The target is a halobacterial output domain-containing protein from the Natrialbaceae, or possibly one domain of it. Its site spans a helical face rich in acidic residues and the neighbouring strands, lined with alanine, threonine and valine.

Target sequence: MTNTDPRSPAERMDSFAAEVDTLDGAAATSHDREVSVTVVEKESNLSVDLRSVFETATRYGMVAFDGDAASNKAELHFKPADVVFDGDYDV

Starting antibody Fv: VH: QVQLVQSGAEVKKPGSSVKVSCKASGGSFNYQTISWVRQAPGQGLEYLGYIFPNVDKTNYNEKFKGRVTITADKSTSTAYMELSSLRSEDTAVYYCARAGSYGASGYGPFDVWGQGTMVTVSS VL: DVVMTQSPLSLPVTLGQPASISCRSSQSVDKSLGYTDLNWFQQRPGQSPRRLIYKISNRDSGVPDRFSGSGSGTDFTLKISRVEAEDVGVYYCMQADFKRFTFGQGTKLEIK

In silico complex, binder last:
Amino acid sequence: MTNTDPRSPAERMDSFAAEVDTLDGAAATSHDREVSVTVVEKESNLSVDLRSVFETATRYGMVAFDGDAASNKAELHFKPADVVFDGDYDV
Amino acid sequence: QVQLVQSGAEVKKPGSSVKVSCKASGGSFNYQTISWVRQAPGQGLEYLGYIFPNVDKTNYNEKFKGRVTITADKSTSTAYMELSSLRSEDTAVYYCARAGSYGASGYGPFDVWGQGTMVTVSS
Amino acid sequence: DVVMTQSPLSLPVTLGQPASISCRSSQSVDKSLGYTDLNWFQQRPGQSPRRLIYKISNRDSGVPDRFSGSGSGTDFTLKISRVEAEDVGVYYCMQADFKRFTFGQGTKLEIK
């Protein structure tokens, strides 16, 4: 995919989280090995709000590896696509 | 350590515009939101808007939409807030403040503030 | 938008006594990330605001432990266990729901 944004995996995670925080109805926290993202349906359906998050993830080279969704909320976990942690696999 | 240094005080006439600068040092300017907050004499804090410099994304308080423009120059790590059609009610100290995500390199909203810029609008 | 309402707006306190400031939001402040982004700021006379508390109850570095935050849902409280002269100033709560920042009106703490 792409690595056109911050050079280190940690910088990509922090930068991804910061940009997700600017998206409507979304919030993110950067951790050591992942970024956790919450998306809450606001004025559009959840799938539209999630598209913005996944488009951002693509720009930062991030992939989702876990998640849960309800009728008006999704909780997602992203990791750098080009980094394999112990026990991790690309999705 | 992140620091935000603002431009100096300004005296303006009604109907004119003011542009206040906020230079960041010691941080990752492109990936942190720079917000603007003002405080009229003896009054509370009032949020104006922010910019996320990496993609020039802005958000404005609806009360000021149409009069406020926030920009960033990534090459100088400087954000700007311009307020047009000034009125006496716009007399205030204008602050910039950093708002980052919680996490390894960010400490959440408004953890660092500039020193403030007094803007006086008088006829 | 979320409206933050503080009480009292003016708080005269005797040195060494406790102080309590209330902040109420017009709707729940919840990011659903296991925390609520409710913050407290102190502004001493003639100074820029300084963050004291983030995520309801976490003190920023260098903030004395006599300051504590609590609350949930729509009701939040900042407490000062023993007011000192340096605590004079105005205190603001702020919610940061999805970076839509909203401040309370402020509470002016005075020594009487």

Numbering runs sequentially along each chain, with antibody residues marked VH or VL and unmarked residues belonging to the target. Nothing here is measured: the structures are computed, and each effect on binding is judged from how a structure predictor rates the interface.

At the start, VH lies against the helical face around Glu19 and Thr22, while VL covers the strands near Ala27 and Val40. Each candidate is built on the working design, the best so far, and compared with it.

## VH Y50P

VH Y50P, in CDR-H2, is expected to reduce affinity sharply, and is dropped. The tyrosine only grazes Thr22, yet with proline the antibody cannot be placed reliably. So faint a contact hardly explains that; proline may distort the backbone supporting the loop.

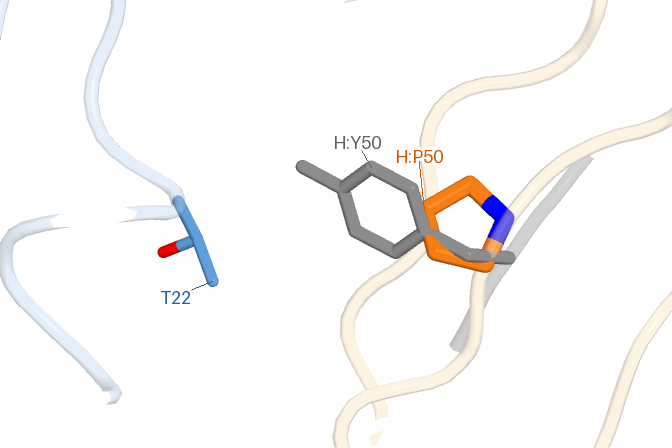
VH Y50P is laid onto the earlier pose beside Thr22, with the old side chain gray, the new one orange and the target blue. Throughout, dashed lines are the polar contacts of just the one model drawn; some don't hold up in repeat predictions, and the text doesn't count them.

## VL S32F

In CDR-L1, VL S32F is expected to reduce affinity, so serine stays. Phenylalanine rests against Thr38 and Lys73, which serine only brushes, but the pose shifts. The added bulk may cost more in overall fit than it gains locally.

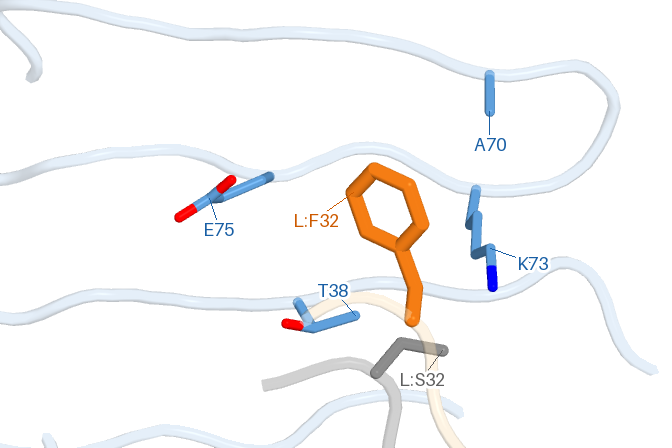
VL S32F appears with Thr38, Ala70, Lys73 and Glu75.

## VH G103S/Y107Q

The CDR-H3 pair VH G103S/Y107Q is expected to enhance affinity, and becomes the working design. Serine settles against Ser30, which glycine scarcely reaches, while neither residue at VH 107 holds a steady contact. The pose shifts, bringing VH Tyr50 against Thr22. Serine may restrain a flexible loop, though either mutation could be responsible.

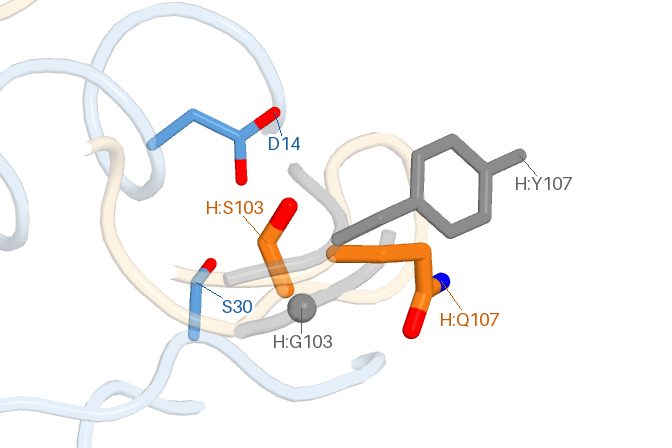
VH G103S/Y107Q is shown with Asp14 and Ser30.

## VL G34D/A96R

VL G34D/A96R, spanning CDR-L1 and CDR-L3, is expected to enhance affinity, and both mutations carry forward. Where glycine has no lasting contact, aspartate hydrogen-bonds to Thr38, whose hydroxyl is a natural partner for a carboxylate. VL 96 has no steady partner before or after. In the shifted pose, VL Tyr35 meets Thr38 and Val40, and VL Leu33 leaves Ala27. We cannot divide the credit between the mutations.

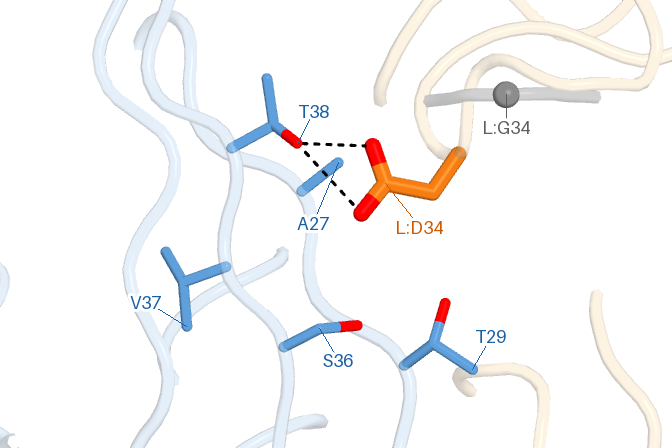
VL G34D is seen near Thr29, Ser36 and Thr38, with the old binder laid onto the new pose.

## VL D34G/Y35F

With VL D34G/Y35F, the changes to CDR-L1 are expected to reduce affinity, and neither is kept. Glycine gives up the hydrogen bond to Thr38, and phenylalanine merely skims Thr29 instead of covering Thr38 and Val40. Neighbouring residues gain contacts, apparently too little to compensate. This loop seems to benefit from polar groups facing the strands.

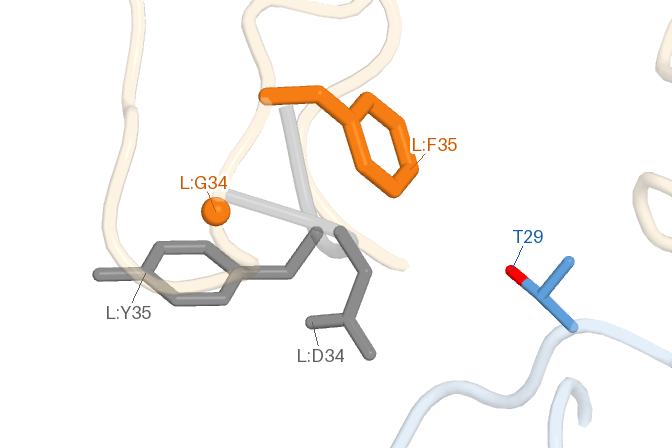
VL D34G/Y35F appears beside Thr29, with the old binder laid onto the new pose.

## VL Y35R/F98E

VL Y35R/F98E is expected to reduce affinity and is set aside. Arginine loses tyrosine's hold on Thr38 and Val40. In CDR-L3, glutamate trades phenylalanine's broad packing for a salt bridge to Lys42 and a hydrogen bond to the Gly25 backbone, but sits near the like-charged Asp24. Lost packing and repulsion plausibly outweigh the new bonds.

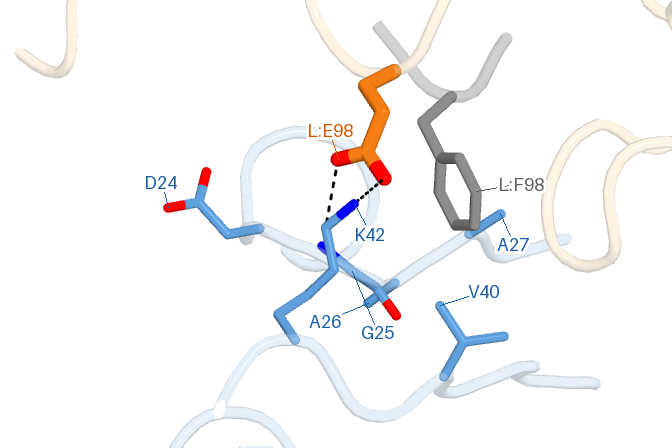
VL F98E is drawn with Asp24, Gly25, Val40 and Lys42.

## VH K57R

The CDR-H2 mutation VH K57R is expected to enhance affinity, and joins the working design. Lysine hydrogen-bonds to the backbone of Thr22; arginine both hydrogen-bonds to that residue and lies against it. Its flat guanidinium group probably offers more contact surface while keeping a positive charge beside an acidic helix.

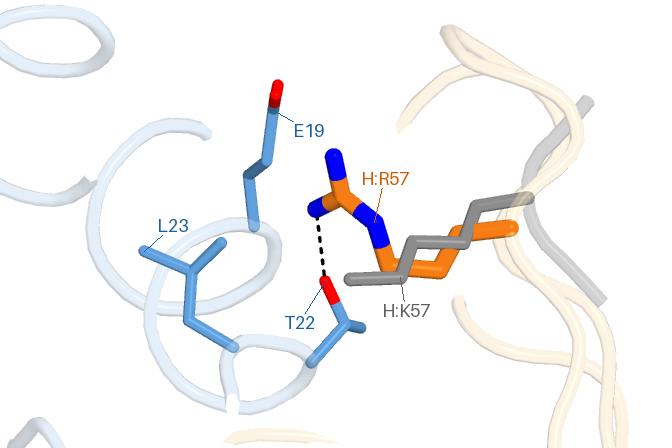
VH K57R is shown near Glu19, Thr22 and Leu23.

## VH A99R

At the base of CDR-H3, VH A99R is expected to enhance affinity, so we keep it. Alanine has no steady contact, whereas arginine reaches across Ala18 and forms a salt bridge with Asp21. Elsewhere, VH Arg57 pairs with Glu19 and CDR-H3 gains contacts with Asp14, although hydrogen bonds to Tyr60 and Ser30 are lost. Matching the helix's negative charge is the likely benefit.

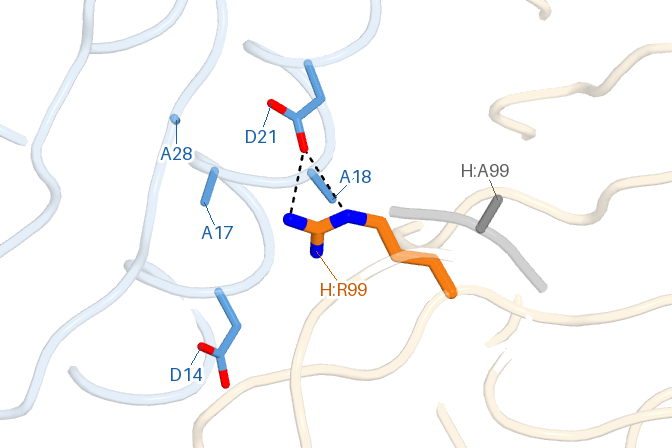
VH A99R appears with Asp14, Ala17, Ala18 and Asp21.

## VH R57K/Q107N

VH R57K/Q107N is expected to reduce affinity greatly, and is rejected. Lysine stays on Thr22 but lacks the salt bridge to Glu19. VH Gln107 by now lies against Thr29 and Ser30 and bonds to the Ser30 backbone; the shorter asparagine still touches Ser30 but bonds to Asp14. The pose shifts too. Reach and geometry may matter even in conservative swaps, though their separate effects here are unknown.

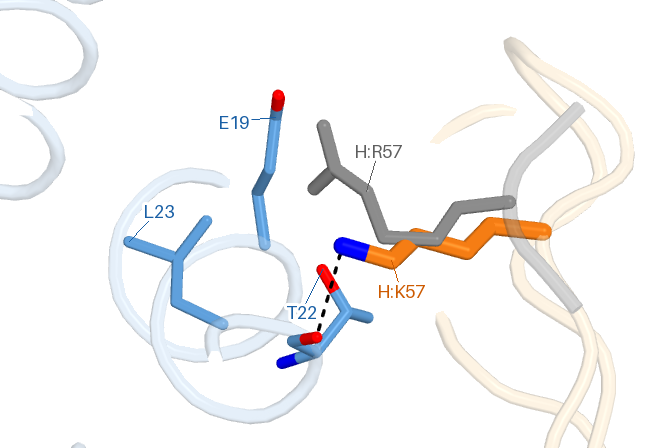
VH R57K is drawn beside Glu19, Thr22 and Leu23.

## VH R57I/VL F98Y

Together, VH R57I/VL F98Y are expected to reduce affinity severely, and neither is retained. Arginine engages Glu19 and Thr22, and phenylalanine covers Gly25, Ala26, Val40 and Lys42, but the candidate has no dependable pose to compare. Losing the positive charge is one possible cause.

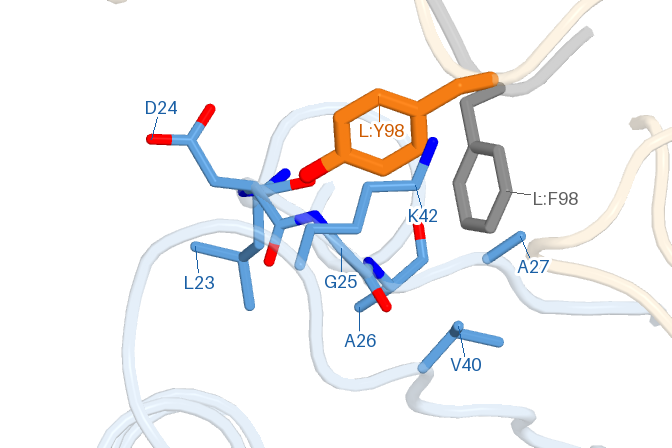
VL F98Y is laid onto the earlier pose near Gly25, Ala26, Val40 and Lys42.

## VH Y31V/Y102D

VH Y31V/Y102D is expected to reduce affinity by a wide margin, leaving the working design as it is. In CDR-H1, valine keeps Ser15 but loses Tyr60. In CDR-H3, tyrosine lies along Ser30, His31 and Asp32, hydrogen-bonding to the last, while aspartate makes only glancing contacts. Smaller side chains and an acid near acidic residues could both contribute.

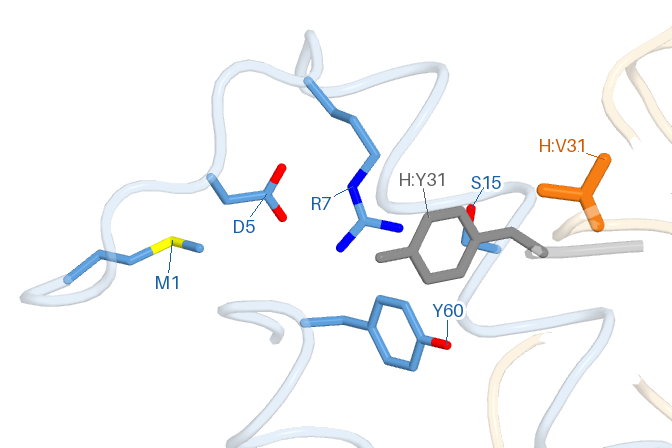
VH Y31V is shown with Asp5, Arg7, Ser15 and Tyr60.

## VH R99A/VL D34G

Restoring the starting residues with VH R99A/VL D34G is expected to reduce affinity, so arginine and aspartate stay. Alanine forfeits Ala18 and the Asp21 salt bridge. Glycine removes what has become a hydrogen-bond network with Thr29, Ser36 and Thr38, and the pose shifts. Each chain seems to lose an anchor.

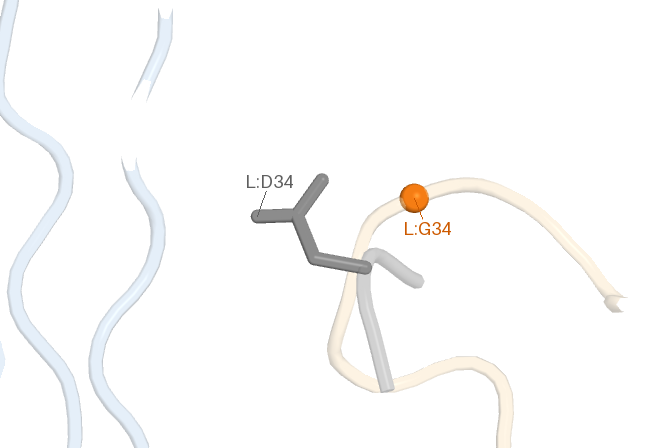
VL D34G is shown with the old binder laid onto the new pose and no target residue close enough to draw.

## VH Y102R

VH Y102R is expected to leave affinity about the same, and is not adopted. Arginine preserves the packing along Ser30, His31 and Asp32 and the bond from its own backbone to Asp14. A salt bridge replaces the hydrogen bonds to Asp32, apparently an even trade.

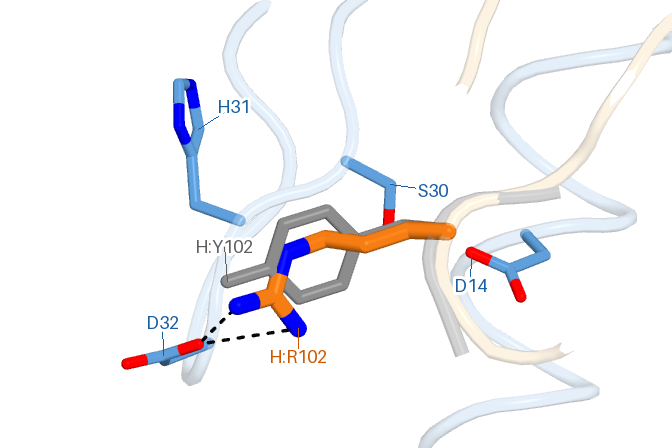
VH Y102R appears with Asp14, Ser30, His31 and Asp32.

## VL F98L

Little change in affinity is expected from VL F98L, and phenylalanine remains. Leucine loses Val40 but still covers Gly25, Ala26 and Lys42. This suggests that the patch needs hydrophobic bulk, with or without a ring.

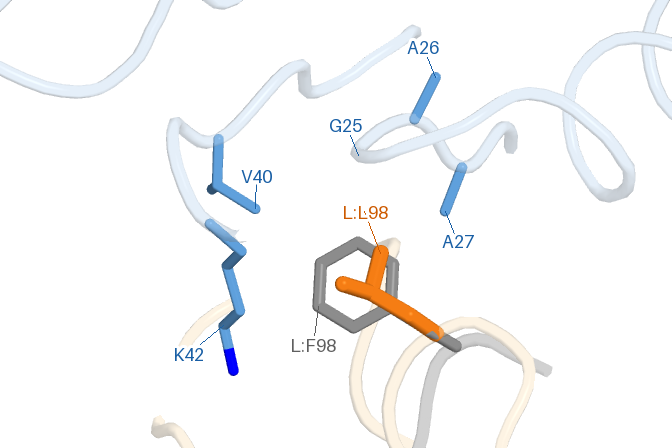
VL F98L is drawn with Gly25, Ala26, Val40 and Lys42.

## VH F52S

In CDR-H2, VH F52S is expected to reduce affinity steeply, and is discarded. Phenylalanine lies across Ala18, Glu19 and Thr22, whereas serine only brushes the helix. The pose shifts, and VH Tyr31, VH Tyr50 and VH Arg99 all lose packing. The ring probably seats the surrounding loops, a role that new hydrogen bonds from VL Lys99 do not replace.

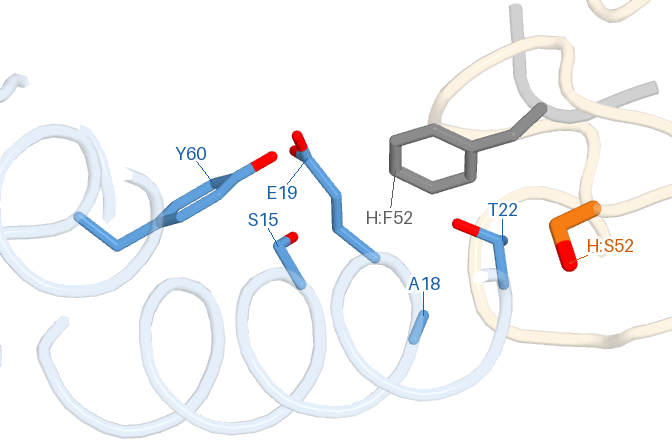
VH F52S is shown near Ala18, Glu19 and Thr22.

## VH S103Y

Affinity is expected to hold roughly steady with VH S103Y, so serine is retained. Tyrosine gives up serine's hydrogen bonds to Asp14 and rests on Ala10. Meanwhile VH Gln32, VH Arg99 and VH Ser101 form polar contacts with Asp14, which may offset the loss.

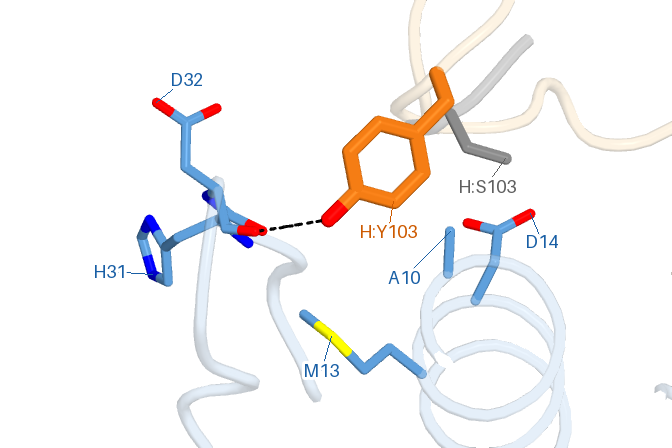
VH S103Y appears with Ala10, Met13 and Asp14.

## VH Y50V

VH Y50V is expected to reduce affinity markedly, and tyrosine stays. Valine loses the contact with Thr22, and packing also falls away at VH Val55 and VL Asp34. Since proline fares badly too, when tyrosine hardly reaches the target, the ring may help shape the binding surface itself.

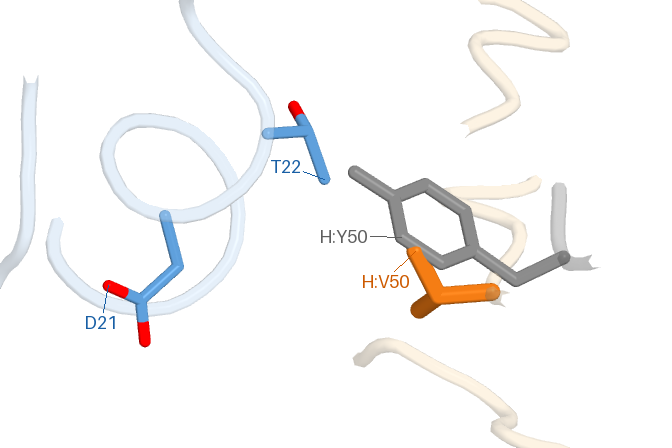
VH Y50V is drawn beside Asp21 and Thr22.

## What the target wants

The best design overall carries VH K57R/A99R/G103S/Y107Q and VL G34D/A96R. Its interface is confidently modelled, and its predicted affinity is far better than that of the start.

Final design: VH: QVQLVQSGAEVKKPGSSVKVSCKASGGSFNYQTISWVRQAPGQGLEYLGYIFPNVDRTNYNEKFKGRVTITADKSTSTAYMELSSLRSEDTAVYYCARRGSYSASGQGPFDVWGQGTMVTVSS VL: DVVMTQSPLSLPVTLGQPASISCRSSQSVDKSLDYTDLNWFQQRPGQSPRRLIYKISNRDSGVPDRFSGSGSGTDFTLKISRVEAEDVGVYYCMQRDFKRFTFGQGTKLEIK

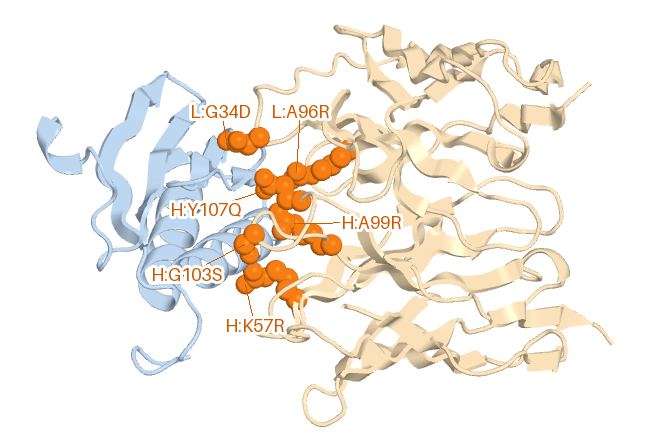
The whole final complex shows the target in pale blue and the binder in pale orange, with side chains that differ from the start as orange spheres.

Against the helix, the predictions favor aromatic packing bordered by positive charge. VH Phe52 and VH Tyr50 meet around Thr22, and VH Tyr31 covers Ser15 and Tyr60. VH Arg57 pairs with Glu19, and VH Arg99 with Asp21. VL Arg96 also reaches Asp21 in the final model, though it is never tested alone.

Along the strands, they favor hydrogen-bonding groups: VL Asp34 among Thr29, Ser36 and Thr38, and VH Gln107 at Ser30, with VL Tyr35 packing nearby. That evidence comes from paired mutations. There is more freedom at VL 98, which accepts phenylalanine or leucine, at VH 102, which accepts tyrosine or arginine, and at VH 103, which accepts serine or tyrosine.

The predictions argue against shrinking the CDR-H2 aromatics or adding a bulky ring at VL 32. More tentatively, they disfavor replacing VH Arg57, stripping the side chain from VL Asp34, or placing acids at VL 98 and VH 102, close to the target's own aspartates.